The target is the HPr-rel-A system PqqD family peptide chaperone from Sphaerotilaceae.

Target sequence: MIHWRLGGLTSLHWQHFDGDWVIYDDGSGQTLAADPVIAGALMALESGCSTLADIEAQVRRDLQIDADGDLNERLADGLAFLSQIGLIEAGAE

Starting nanobody (VHH), numbered sequentially along the chain: QVQLVESGGGLVQPGGSLRLSCAASGSSFSGPKMGWYRQAPGKQRELVAHIRISGKIKYADSVKGRFTISRDNAKNTVYLQMNSLKPEDTAVYYCNERVVDIGVRYVGDPREYESWGQGTQVTVSS

Folding the sequences together gives this model.
């Protein structure tokens, strides 16, 4: 089971517009465009969620998503991408 | 521009093994979905296996239990270990990388929607 957390140097700045988010990370200088699902995942991490299951549950609550069969897969891919670019980190245990 | 370079093909006897590698160059990050397709003479190209950036894997039924796909995101490389090879596995094997809509991207990311390698021949014959 992967426990995700924000990277040690990650410092996010958020700008919402037109239903999506633009996110700037001071730590890396990276700018991202994220839909509400991935933005919600990052917010869940900021609030203390760490596992895919907890993040998914929080995103479903926050966005009122009851029946999206692809949500778990979308979140898993999104978290892995965010890890690849250094915004989040995987911990063991 | 992403370029995919396959290696590891060749001639092998039935029951033998080969390991294919595909290195992606021209991008700092691995594609969201990478995989292997194959095309035998006179047939359509078919999926062999793919692996998503999350690690989720899909195999064609004809290769389950014999082939193993893996990836090394730090090296932008995908591997296909082929065991218990059969004459029907004879084909040109192509590496593929696809951008998948995962709901997040770099602003200004130039990555192409889909890229193919040139292919590597695998021949299983006594």

All structures and binding outcomes here are computational predictions, and none has been measured.

## Mutant 1: Arg52 to Tyr

With Arg52 changed to Tyr in CDR2, the binder is predicted to be a much weaker hit than the starting design. Arg52 lies against the target's Glu73 and forms salt bridges with both Glu73 and Asp77, acidic residues about one helical turn apart. The mutant has no reliable modelled pose to inspect, but a neutral ring cannot pair with those charges, which is the likely problem.

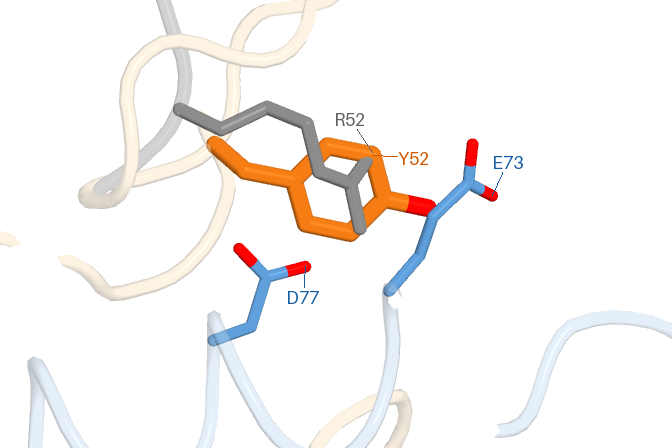
Arg52 to Tyr near the target's Glu73 and Asp77, with the old side chain in gray, the new one in orange and target residues in blue. These views use one predicted model apiece and draw its polar contacts as dashes; the description keeps to bonds found in a majority of the models.

## Mutant 2: Ser54 to Leu

For the Ser54 to Leu mutant, we'd expect weaker binding than the starting design's. Ser54, also in CDR2, sits against the target's Ala76 and Asp77 and hydrogen bonds to Asp77. Leu is larger and has no hydroxyl to offer the aspartate. That is a plausible cause, though the complex is too uncertain to confirm it.

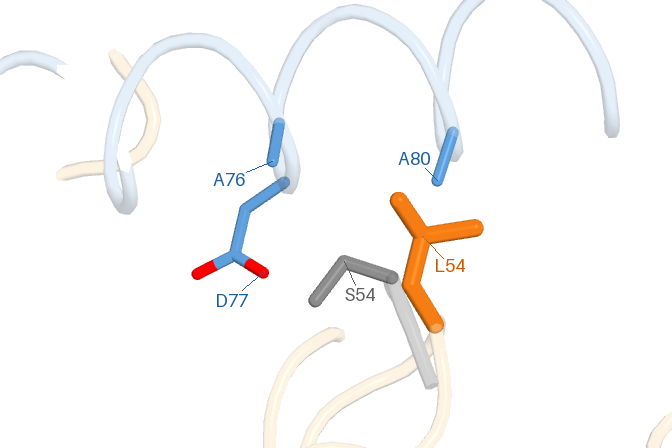
Ser54 to Leu, with the target's Ala76, Asp77 and Ala80.

## Mutant 3: Ile53 to Tyr

Changing the binder's Ile53 to Tyr impairs predicted binding. Ile53 rests on the target helix across Asp77, Ala80, Phe81 and Gln84. Tyr keeps the contacts with Ala80, Phe81 and Gln84 but loses Asp77, and Phe29 in CDR1 also comes away from Gln84. A long, flat ring seems to fit this surface less well than a compact, branched side chain.

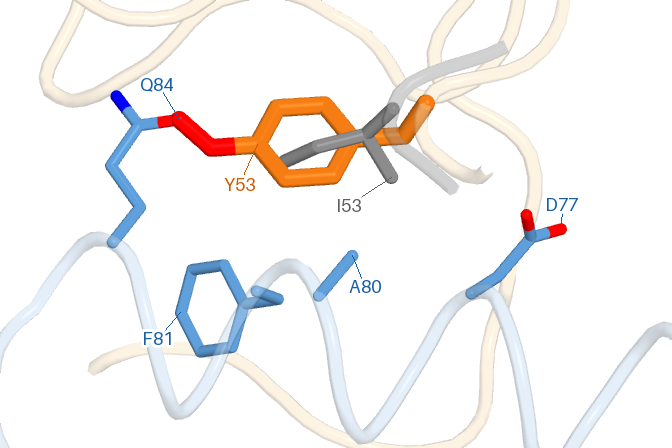
Ile53 to Tyr, with the target's Asp77, Ala80, Phe81 and Gln84.

## Mutant 4: Ser30 to His and Val104 to Tyr

Introducing Ser30 to His and Val104 to Tyr together sharply lowers predicted affinity. Ser30 in CDR1 only grazes the target's Gln84, while Val104 in CDR3 nestles against the target's hydrophobic Leu32, Ile38 and Phe81. The mutant cannot be placed with confidence. Crowding by Tyr104 is a reasonable suspicion, but neither substitution is tested alone, so His30 may contribute.

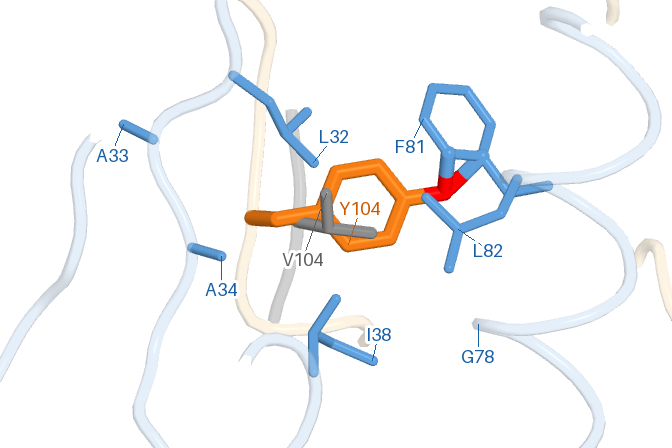
Val104 to Tyr, with target residues including Leu32, Ile38 and Phe81.

## Mutant 5: Gly103 to Tyr

The binder with Gly103 changed to Tyr is a weaker predicted hit than the starting design. Gly103, in CDR3, makes a backbone-to-backbone hydrogen bond with Asp35 in a target loop. Glycine takes little room and allows backbone angles that other residues find costly, so Tyr could disturb this close approach. There is no dependable pose to check that against.

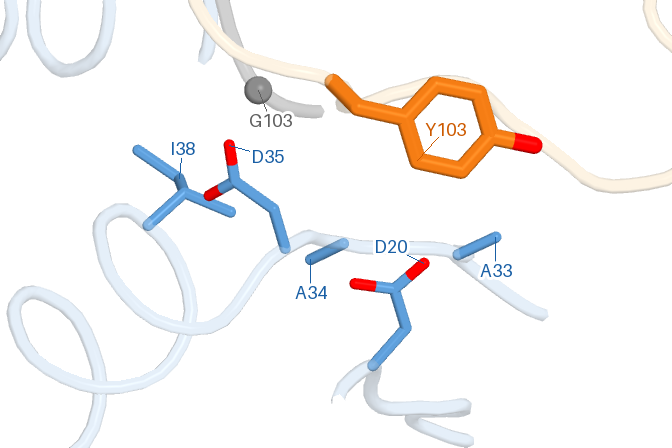
Gly103 to Tyr, with target residues including Ala34, Asp35 and Ile38.

## Mutant 6: Gly103 to Met

For Gly103 to Met, we'd again expect weaker binding than the starting design's. Met keeps the backbone hydrogen bond to the target's Asp35 and adds contacts with Asp35, Val37, Ile38 and Arg74, so the contacts do not explain the loss. Since both Tyr and Met fall short, the loop may depend on glycine's small size or backbone freedom.

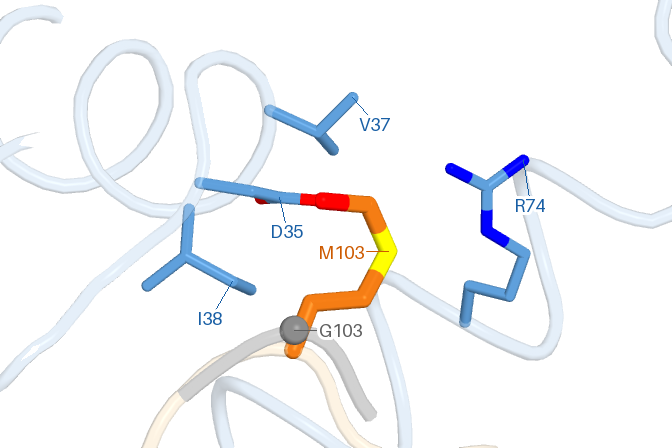
Gly103 to Met, with the target's Asp35, Val37, Ile38 and Arg74.

## Mutant 7: Tyr106 to Ile

Changing Tyr106 to Ile in CDR3 greatly enhances predicted binding. Tyr106 hydrogen bonds to the target's Gln30 and leans against Gln30 and Leu32. Ile gives up that bond and only brushes the target's Gln30, Thr31, Leu32, Phe81 and Ile85.

Such light contacts do not account for so large a gain. Perhaps a smaller aliphatic group better suits this partly hydrophobic spot between strand and helix, or Ile's β-branching favors the extended backbone that pairs with the target strand. Ile106 is carried forward, and this is now the best design so far.

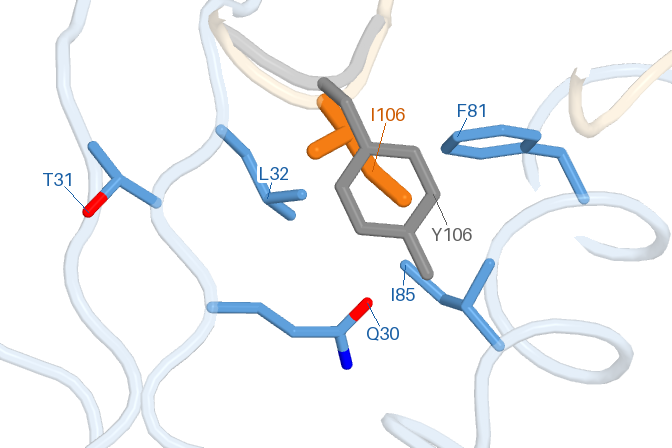
Tyr106 to Ile, with the target's Gln30, Thr31, Leu32, Phe81 and Ile85.

## Mutant 8: Ser54 to Ile

Introducing Ser54 to Ile leaves predicted affinity far below that of the best design so far. Ile still touches the target's Ala76 but loses both the packing and the hydrogen bond with Asp77. Next door, the binder's Ile53 loses Asp77 and Phe81. The extra bulk apparently pushes this part of CDR2 off the helix, so the cost spreads beyond the substituted residue.

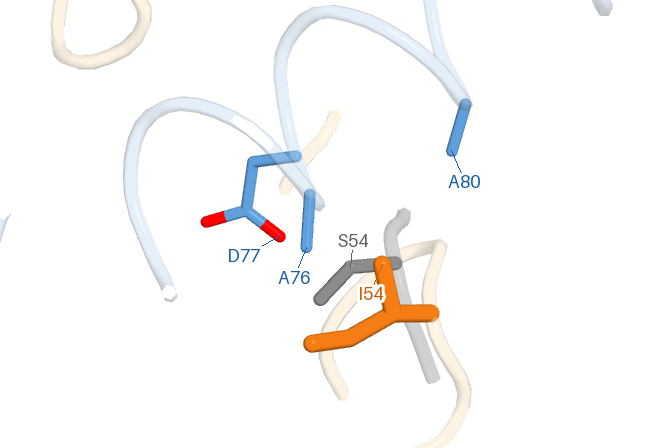
Ser54 to Ile, with the target's Ala76, Asp77 and Ala80.

## Mutant 9: Ser30 to Thr and Arg105 to Val

With Ser30 changed to Thr and Arg105 to Val, the binder is a weaker predicted hit than the best design so far. Thr30 skims the target's Gln84 just as Ser did. In CDR3, Val105 keeps the backbone hydrogen bond to the target's Ala33 but loses the packing that Arg makes there. The visible change is at position 105, although this pair cannot separate the two effects.

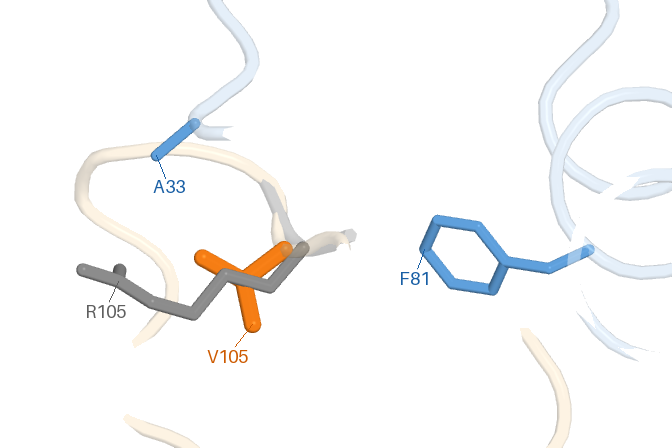
Arg105 to Val, with the target's Ala33 and Phe81.

## Mutant 10: Arg105 to Met

For Arg105 to Met alone, we'd expect weaker binding than that of the best design so far. Here too the backbone bond to the target's Ala33 survives while the packing against it disappears. Met is long and flexible like Arg, so those traits are evidently not enough. The missing contact or the missing positive charge could be responsible.

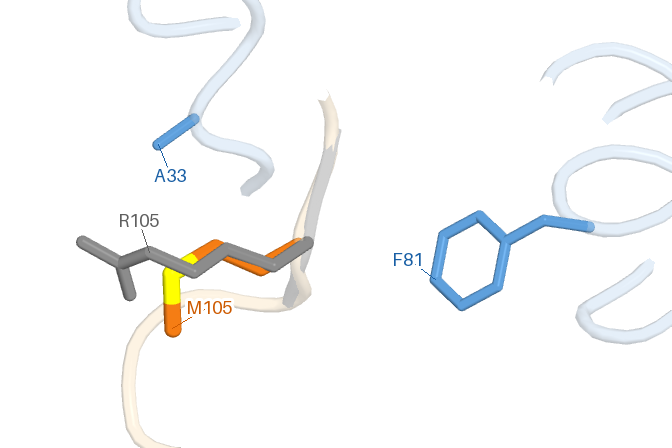
Arg105 to Met, with the target's Ala33 and Phe81.

## Mutant 11: Ser54 to Thr

Changing Ser54 to Thr impairs predicted binding relative to the best design so far. Thr stays against the target's Ala76 and Asp77 but, despite its hydroxyl, makes no hydrogen bond to Asp77. A new backbone hydrogen bond from the binder's Ser30 to the target's Gln84 does not make up the difference. Taken with Leu and Ile, this suggests that position 54 needs a small side chain that can aim a hydroxyl at Asp77.

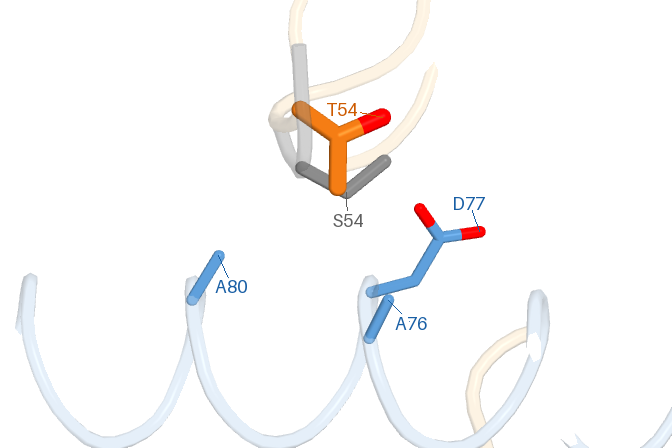
Ser54 to Thr, with the target's Ala76, Asp77 and Ala80.

## Mutant 12: Lys56 to Arg and Val100 to Ile

Introducing Lys56 to Arg and Val100 to Ile raises predicted affinity above that of the best design so far. In CDR2, Lys56's salt bridge with the target's Glu73 gives way to a hydrogen bond from Arg56 to Asn72, while Ser54 loses its packing against Asp77. Position 100 in CDR3 has no stable target contact as either Val or Ile.

Arg's longer reach may suit this polar part of the helix, and Ile100 may support the loop from within, but neither can be credited separately. Both substitutions are carried forward.

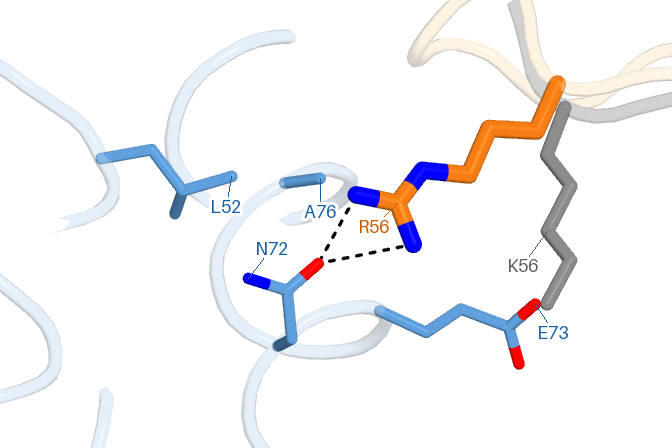
Lys56 to Arg, with the target's Leu52, Asn72, Glu73 and Ala76.

## Mutant 13: Ile53 to Gln and Val107 to Leu

The binder with Ile53 changed to Gln and Val107 to Leu is predicted to be a much weaker hit than the best design so far. Where Ile53 covers the target's Asp77, Ala80, Phe81 and Gln84, Gln only grazes Asp77 and Ala80. In CDR3, Leu107 preserves Val's backbone hydrogen bond to the target's Thr31 and its contacts with Thr31, Leu32 and Ala33. The binder's Arg56 gains contact with Glu73. Lost hydrophobic packing at position 53 is the likelier cause, though Leu107 may share the blame.

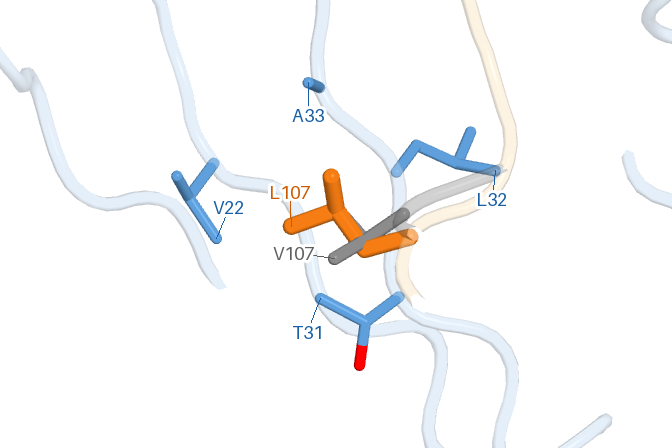
Val107 to Leu, with the target's Val22, Thr31, Leu32 and Ala33.

## Mutant 14: Arg105 to Tyr

For Arg105 to Tyr, we'd expect binding to fall below that of the best design so far. Tyr retains both the backbone bond and the packing with the target's Ala33, and the binder's Val104 even gains contact with Ala34. Packing alone therefore cannot explain the preference for Arg. Val, Met and Tyr all remove a positive charge, which may matter against this acidic target, although Arg105 shows no salt bridge.

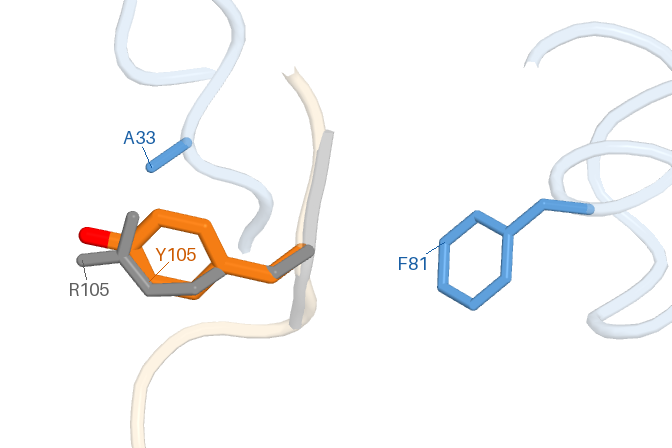
Arg105 to Tyr, with the target's Ala33 and Phe81.

## Mutant 15: Arg56 to Pro

Changing Arg56 to Pro severely impairs predicted binding compared with the best design so far. The hydrogen bond to the target's Asn72 goes, and Pro makes no lasting contact in its place. The binder's Arg52 also loses its packing and salt bridge with Glu73. Contacts gained by Ser54 with Asp77 and by Val104 with Ala34 do not compensate. Proline's rigid backbone probably reshapes CDR2 enough to displace Arg52.

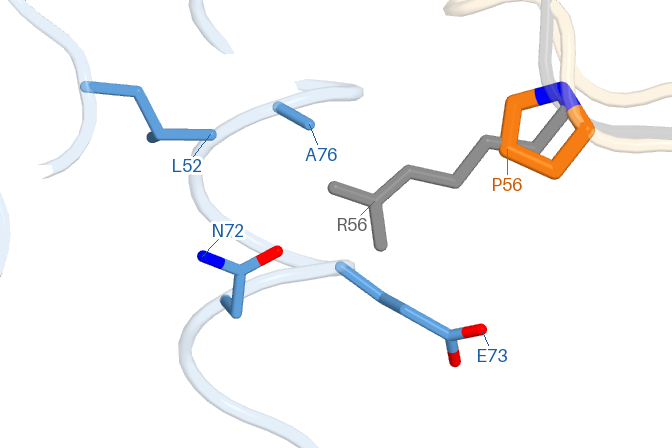
Arg56 to Pro, with the target's Leu52, Asn72, Glu73 and Ala76.

## Mutant 16: Pro32 to Ile

Introducing Pro32 to Ile in CDR1 increases predicted affinity over the best design so far. Pro32 has no consistent contact with the target, whereas Ile reaches Asp77, which the binder's Arg52, Ile53, Ser54 and Ile102 already engage. Ile may fill a gap beside that residue, and removing proline may also let CDR1 settle differently. The substitution is kept.

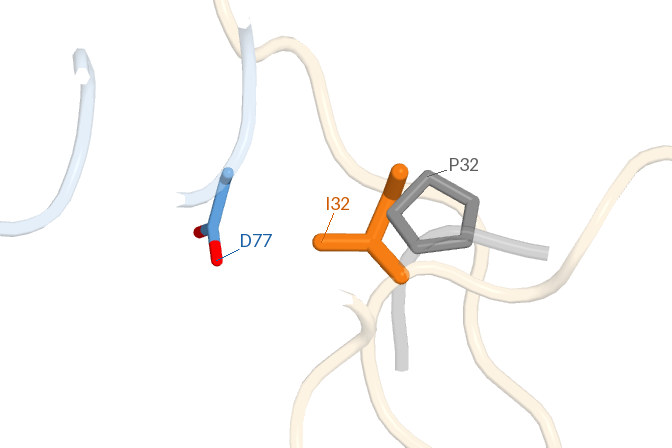
Pro32 to Ile, with the target's Asp77.

## What this target wants from a binder

The best design overall is mutant 16, which combines Pro32 to Ile, Lys56 to Arg, Val100 to Ile and Tyr106 to Ile. It has a confidently modelled interface and is predicted to bind far better than the starting nanobody.

Final sequence: QVQLVESGGGLVQPGGSLRLSCAASGSSFSGIKMGWYRQAPGKQRELVAHIRISGRIKYADSVKGRFTISRDNAKNTVYLQMNSLKPEDTAVYYCNERVIDIGVRIVGDPREYESWGQGTQVTVSS

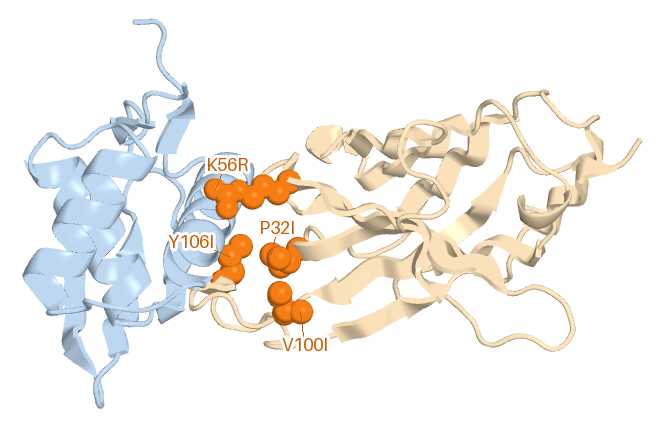
The whole final complex, with the target in pale blue, the binder in pale orange and side chains that differ from the start as orange spheres.

Along the target helix, the predictions favor positive and polar binder residues: Arg52 for salt bridges with Glu73 and Asp77, a small Ser54 to hydrogen bond with Asp77, and Arg56 reaching Asn72. In the final model, the binder's Ser30 also hydrogen bonds to Gln84.

They favor branched aliphatic side chains for packing. The binder's Ile32, Ile53 and Ile102 gather around the target's Asp77, with Ile53 and Ile102 extending to Phe81. Val104 meets the target's Ile38 and Phe81, and Ile106 now rests against its Leu32 and Ile85.

In CDR3, they favor keeping the backbone hydrogen bonds from Gly103, Arg105 and Val107 to the target's Asp35, Ala33 and Thr31, with Gly and Arg themselves preferred at 103 and 105.

The predictions argue against bulk at binder positions 54 and 103, neutral replacements at 52 and 105, and proline at 56. They also disfavor Tyr at 53 and 106 and, less certainly, Gln at 53 and Tyr at 104. Added contacts alone are a poor guide, since Met103 gains them and is still predicted to bind more weakly.